Side-chain recognition between a nanobody and a Cohnella adhesin

The target was an adhesin from Cohnella, or possibly one domain of it, and the binder was a 123-residue nanobody.

Target sequence: MKISDEAKVILTSALAENDCDCLRVISEAYCCGPELSFELNKRQAHDTATTINGIVVVMDAQTTSKAENITITTNDVGELVMEDAGPSCCS

Starting nanobody: QVQLVESGGGLAKPGGSLRLSCVATGTISTILLMGWYRQAPGKDRELVAEINFLGRTRYADSVKGRFTISRDDAKNAVYLQMSDLKSEDTAVYYCNIRQLVVRGGPPETENYWGQGTRVTVSS

The predicted pose of the binder on its target:
């Protein structure tokens, strides 16, 4: 999983503004596999965390493998997006 | 709720200058993008200028070199300095702000528009 420098600036500001300290990545069941999402959160005692481009990221083991090819970046208007270099069933 | 307060529109002569201002008030979070759009009678609304959270700017080709966008994050304000005004710049100018909102789920983008300020360029 990667986080762009543009996304880092936005995430750092949003984490501080919302009294949060980590980015939680969540996998949900979907038609042919998981769909990934993320939220800003407070780190819990049992969380498995890693630091990616200065951002503390929390994922469970299954989510970690599914997020391997994901980059969190910004689109042309500065919104946070998850880009997947890997295949998905719905293309 | 976010409210946008626009000012600085009016009448100008060709070659003149105006400065548009827009201030966001209310429940302000992380502002991702601030910009100005315009709509002339009988035309679609078009982007004039925008500036993102990183300070990167984008301009319509028709205004490059004449207009300058800037933002003041301490005041939650965006400005458009318009110079070398032309009759083709006559339009209603709209302030636009997009902010990141965190409500216990995935972060969402909320989009806000001003009421518009009229700019008229005529001799």
């Amino acid at each position: 999983m990667k986080i762009s420098d543009e996304a880092k600036v936005i995430l750092t500001s949003a984490l501080a503004e919302n009294d949060c300290d980590c980015l939680r990545v969540i996998s949900e069941a979907y038609c042919c596999g998981p769909e990934l999402s993320f939220e800003l959160n407070k780190r819990q005692a049992h969380d498995t965390a890693t630091t990616i481009n200065g951002i503390v990221v929390v994922m469970d083991a299954q989510t970690t493998s599914k997020a391997e090819n994901i980059t969190i970046t910004t689109n042309d208007v500065g919104e946070l997006v998850m880009e997947d270099a890997g295949p998905s069933c719905c293309s | 709720q976010v409210q946008l307060v626009e000012s600085g529109g009016g009448l100008a002569k060709p070659g003149g200058s105006l400065r548009l201002s827009c201030v966001a008030t209310g429940t302000i979070s992380t502002i991702l993008l601030m910009g100005w759009y315009r709509q002339a009678p009988g035309k679609d609304r078009e982007l004039v200028a925008e500036i993102n959270f990183l300070g990167r700017t984008r301009y319509a080709d028709s205004v490059k070199g004449r207009f300058t966008i800037s933002r003041d994050d301490a005041k939650n304000a965006v400005y458009l300095q318009m110079s070398d005004l032309k009759s083709e710049d006559t339009a209603v100018y709209y302030c636009n702000i997009r902010q990141l909102v965190v409500r216990g789920g995935p972060p969402e983008t909320e989009n806000y528009w001003g009421q518009g300020t009229r700019v008229t360029v005529s001799s």

The site comprised a helical stretch of the target from E6 to N18, strand residues F38 to L40, and a strand-loop-strand segment from T74 to L80. All structures and binding changes here were computed, and none was measured. Each candidate carried one or two swaps in the template, the best design up to that point. Nanobody residues are numbered sequentially along the chain.

Candidate 1. Owing to V102T in CDR3, the complex was predicted to weaken. The swap replaced a methyl group with a hydroxyl on a side chain of similar shape. Neither the starting nanobody nor this candidate could be placed reliably on the target, so contacts offered no explanation. The starting design remained the template.

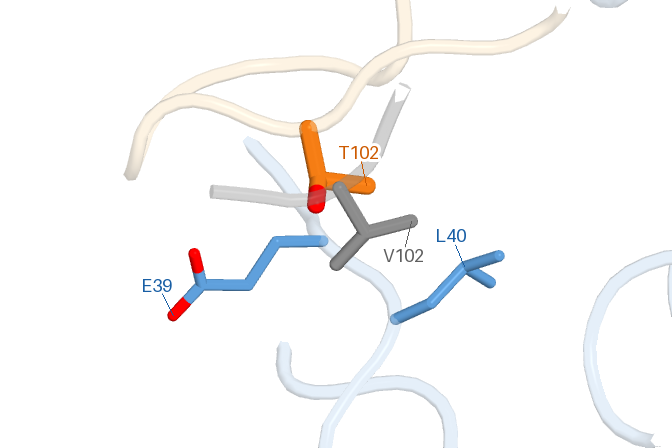
V102T near target E39 and L40, with the old binder laid onto the new pose, the old side chain gray, the new one orange and target residues blue. Each close-up shows one of several predicted models, with close polar atoms joined by dashes; some don't hold up in repeat predictions, and the text doesn't count them.

Candidate 2. The variant with T30S in CDR1 and L54R in CDR2 was expected to bind more weakly than the template. Both swaps reduced hydrophobic character, but the binding position was still uncertain and neither could be blamed individually. Both were dropped.

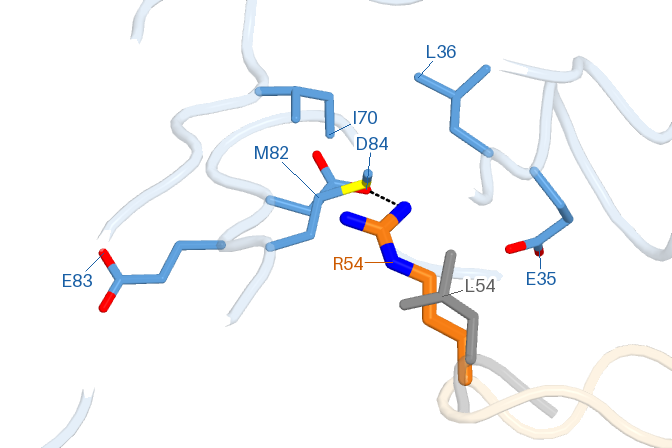
L54R near target E35, L36, I70 and M82 to D84, with the old binder laid onto the new pose.

Candidate 3. Swapping in T30I made the nanobody a stronger predicted binder. A defined pose emerged, with I30 lying against S13, A14 and E17 of the target helix. Isoleucine probably covered the small side chains of that helical face better than the shorter, polar threonine could. This candidate became the template.

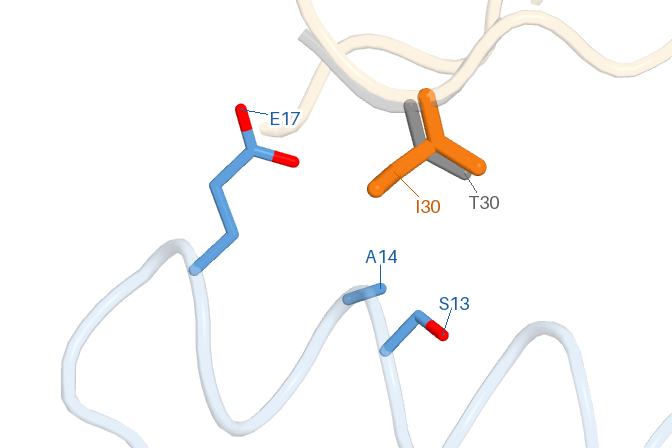
T30I with target S13, A14 and E17.

Candidate 4. R56L in CDR2 with G104P in CDR3 appeared highly detrimental to predicted binding. In the template, R56 formed a salt bridge with target E6, and G104 grazed target E39. Leucine removed the charge and proline restricted a flexible backbone, and either might have caused the accompanying loss of a defined pose. Neither was kept.

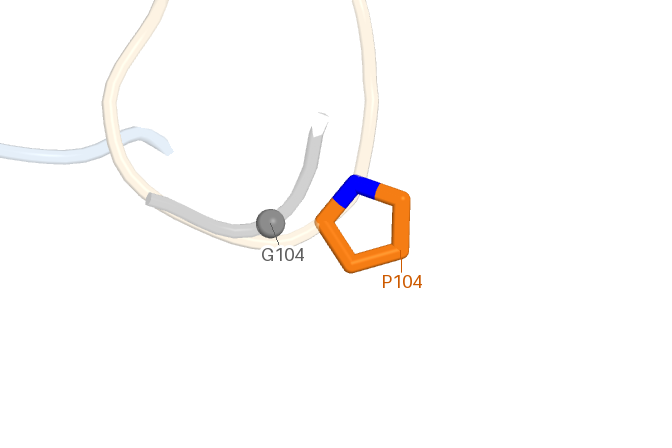
G104P, with the variant laid onto the earlier design's pose and no target residue close enough to draw.

Candidate 5. With R98K and N111S in CDR3, the modelled complex strengthened. K98 only brushed target V77, as arginine had, and position 111 made no lasting contact in either form. Elsewhere, nanobody S29 gained a hydrogen bond to target E17, and nanobody F53 settled against target G78. The benefit may therefore have been indirect, and could not be assigned to one swap. Both entered the template.

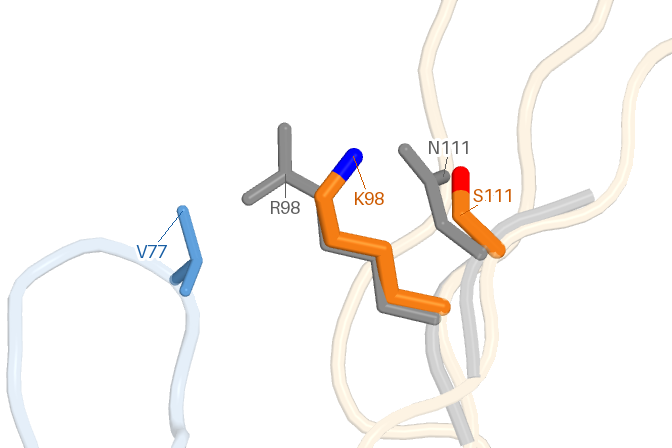
R98K and N111S with target V77.

Candidate 6. The L33A variant, altered in CDR1, was expected to bind about as well as the template. Alanine still met target V77, as leucine had, and nanobody K98 now packed against that valine too. The lysine's aliphatic stem may have compensated for the smaller neighbor. The template retained L33.

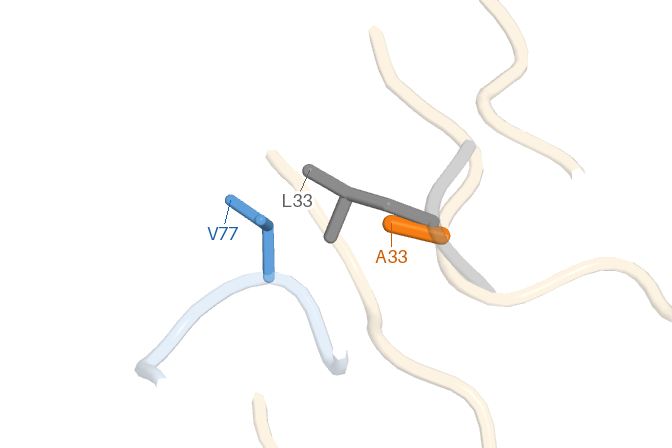
L33A with target V77.

Candidate 7. Introducing I30E in CDR1 and F53Y in CDR2 left a far weaker predicted binder, with no reliable pose. I30 had covered target S13 and A14, while F53 had spanned target E6, V9, I10, T74 and G78. Glutamate may have been repelled by nearby target E17, and tyrosine's hydroxyl may have been hard to bury. The effects were not separated, and both swaps were discarded.

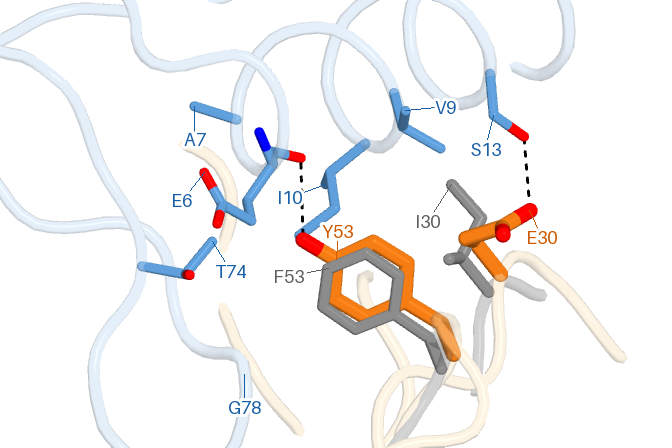
F53Y and I30E with target E6, A7, V9, I10, S13, T74 and G78.

Candidate 8. G105Y in CDR3 appeared very damaging to modelled binding. Glycine had made only glancing contact with target E39, yet the tyrosine variant could not be placed with confidence. The loop plausibly needed glycine's flexibility or its lack of bulk beside the target strand. G105 stayed.

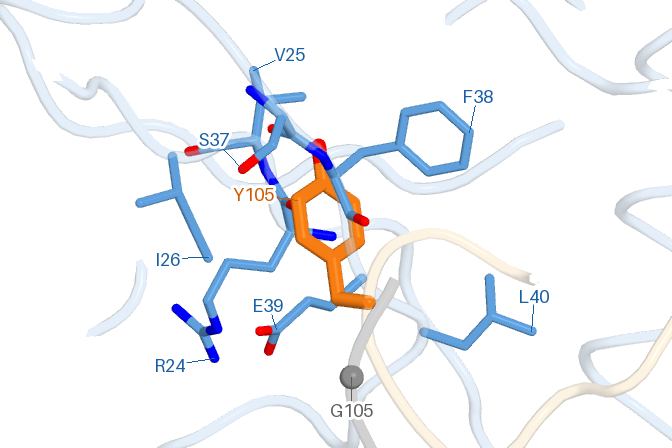
G105Y near target R24 to I26 and S37 to L40, with the variant laid onto the earlier design's pose.

Candidate 9. Owing to L33F, the computed complex weakened sharply. Leucine had rested on target V77, whereas with phenylalanine the whole pose became uncertain. Both side chains are hydrophobic, which suggested that the rigid ring's size or shape fitted poorly against the target loop. The template was unchanged.

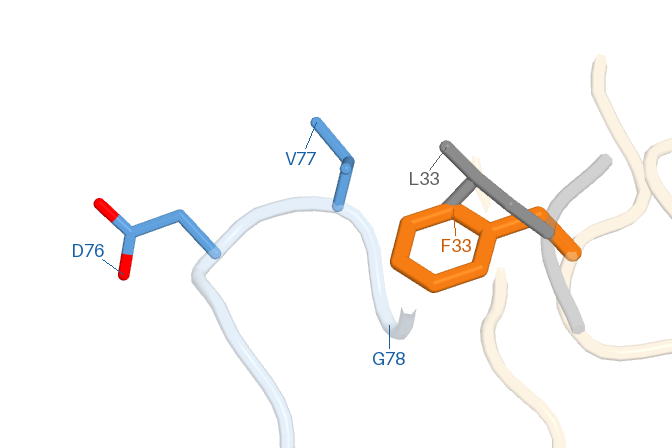
L33F with target D76, V77 and G78.

Candidate 10. The K98Y variant was predicted to bind more strongly than the template. Lysine had scarcely reached target V77, but tyrosine packed against it. An aromatic face probably offered the valine a broader nonpolar surface than a flexible, charged chain did. Y98 was carried forward.

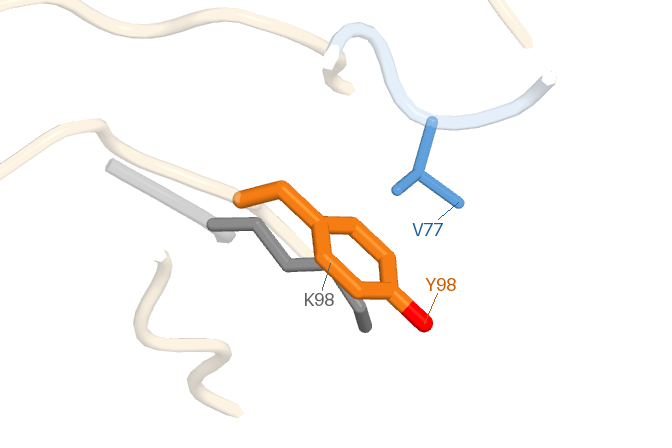
K98Y with target V77.

Candidate 11. Swapping in L32V in CDR1 and G105A in CDR3 gave a much weaker predicted binder, without a settled pose. L32 had bridged target I10 and G78, and G105 had skimmed target E39. Valine may have been too short to span that gap, or even a methyl group may have disturbed the loop at 105. The pair was rejected with the cause unresolved.

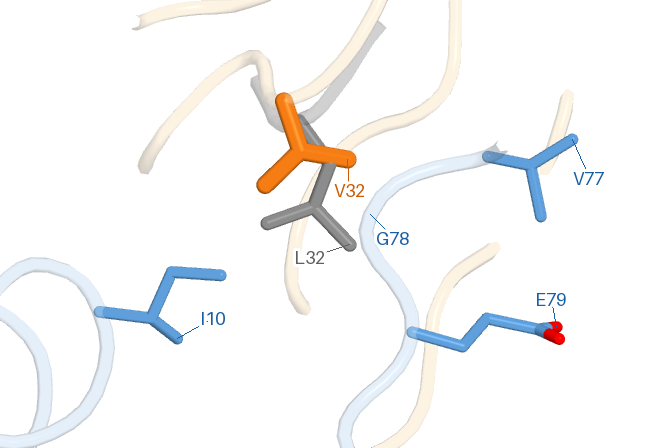
L32V with target I10, V77, G78 and E79.

Candidate 12. L100F in CDR3 appeared strongly unfavorable for computed binding. L100 had packed against target L80, and the phenylalanine variant lost its defined placement. The larger ring presumably crowded a space that suited leucine, so L100 was retained.

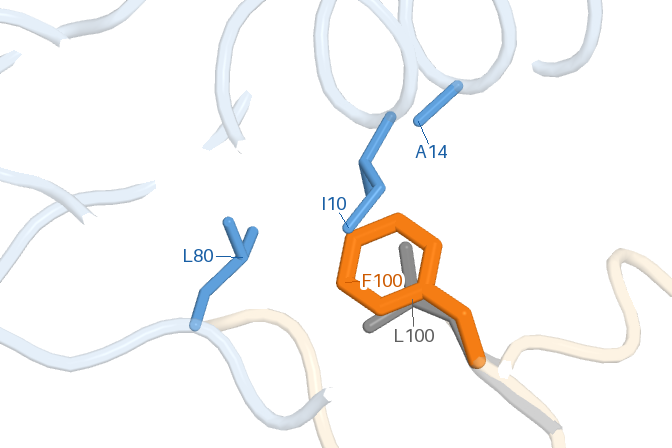
L100F with target I10, A14 and L80.

Candidate 13. With L33A, now made in the template carrying Y98, the modelled complex weakened greatly. Leucine's contact with target V77 gave way to an uncertain pose, although the same swap had been tolerated alongside K98. Perhaps flexible lysine could adjust to the vacated space and tyrosine could not. L33 was kept.

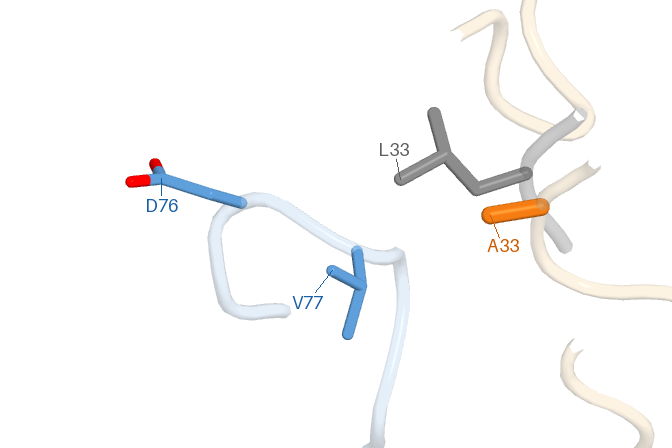
L33A with target D76 and V77.

Candidate 14. The P106S variant, altered in CDR3, was expected to bind more strongly than the template. Proline had lightly touched target F38 and E39, and serine brushed only E39. However, nanobody G105 gained a backbone-to-backbone hydrogen bond with target L40, and nanobody P107 came to rest on target L80. Removing proline's constraint probably let the loop align with the target strand. S106 joined the template.

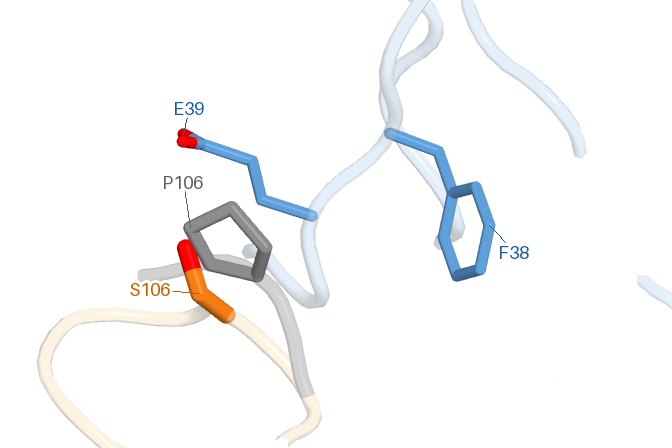
P106S with target F38 and E39.

Candidate 15. Introducing L33F into this newer template left a far weaker predicted binder. This time the pose held: phenylalanine met target V77 as leucine had, and nanobody T109 gained a hydrogen bond to target E79. These contacts did not explain the decline, though poor accommodation of the ring would fit both tests of the swap. It was not adopted.

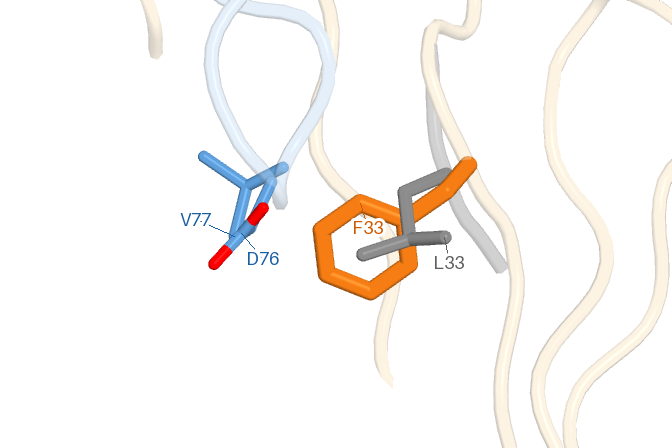
L33F with target D76 and V77.

Candidate 16. L33I with F53H appeared highly detrimental to predicted binding. Isoleucine preserved the contact with target V77, while histidine kept phenylalanine's contacts with target V9 and I10 but lost that with E6. The smaller, more polar ring may have covered the helix less well, or isoleucine's different branching may have fitted badly. Neither swap was isolated, and neither was kept.

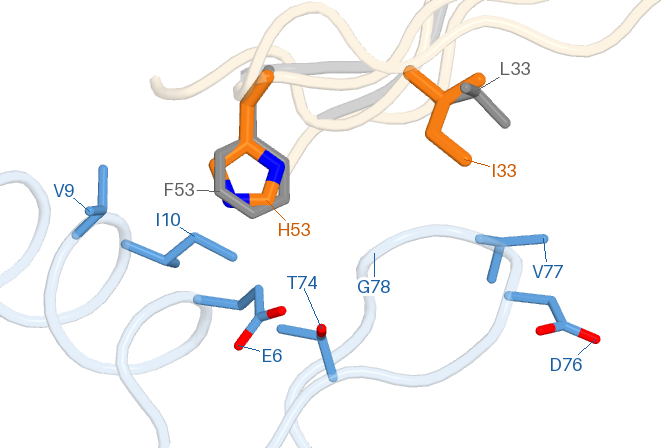
F53H and L33I with target E6, V9, I10, T74, D76, V77 and G78.

The best design was candidate 14, which carried T30I, R98Y, P106S and N111S. It had a confidently modelled interface and was predicted to bind far better than the starting nanobody.

Final nanobody: QVQLVESGGGLAKPGGSLRLSCVATGTISIILLMGWYRQAPGKDRELVAEINFLGRTRYADSVKGRFTISRDDAKNAVYLQMSDLKSEDTAVYYCNIYQLVVRGGSPETESYWGQGTRVTVSS

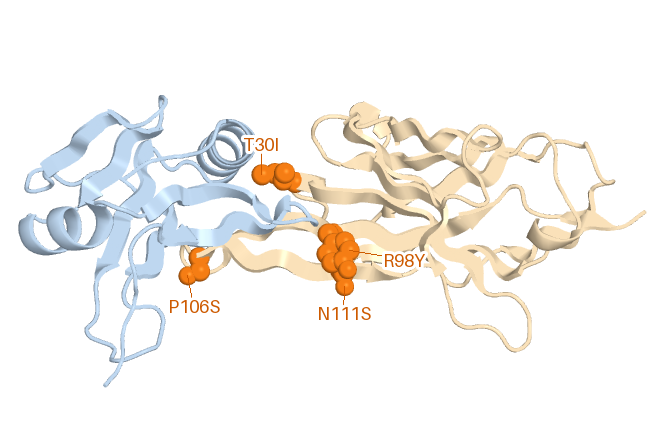
The final complex, with the target pale blue, the binder pale orange and side chains that differ from the start as orange spheres.

The predictions favored a largely nonpolar interface with closely matched side-chain shapes. On the target helix, they favored a hydrophobic nanobody residue such as I30 over S13, A14 and E17, beside the hydrogen bond from nanobody S29 to E17. In the same region, nanobody F53 covered target E6, V9 and I10, nanobody L54 met V9, and nanobody L32 linked I10 to G78. Target V77 was best served by leucine at nanobody position 33 together with tyrosine at 98.

In CDR3, the preferred design set L100 against target L80, V102 against target N18 and L40, P107 against target F38 and L80, and T109 against target E79. Glycine at 105 followed by serine at 106 seemed to let the backbone bond to target L40.

The predictions disfavored aromatic rings at nanobody positions 33, 100 and 105, and alanine at 33 once Y98 was present. They also argued for caution with polar replacements at 30, 53, 54 and 102, and with R56L, G104P, L32V, G105A and L33I, although that evidence came from paired swaps or uncertain poses.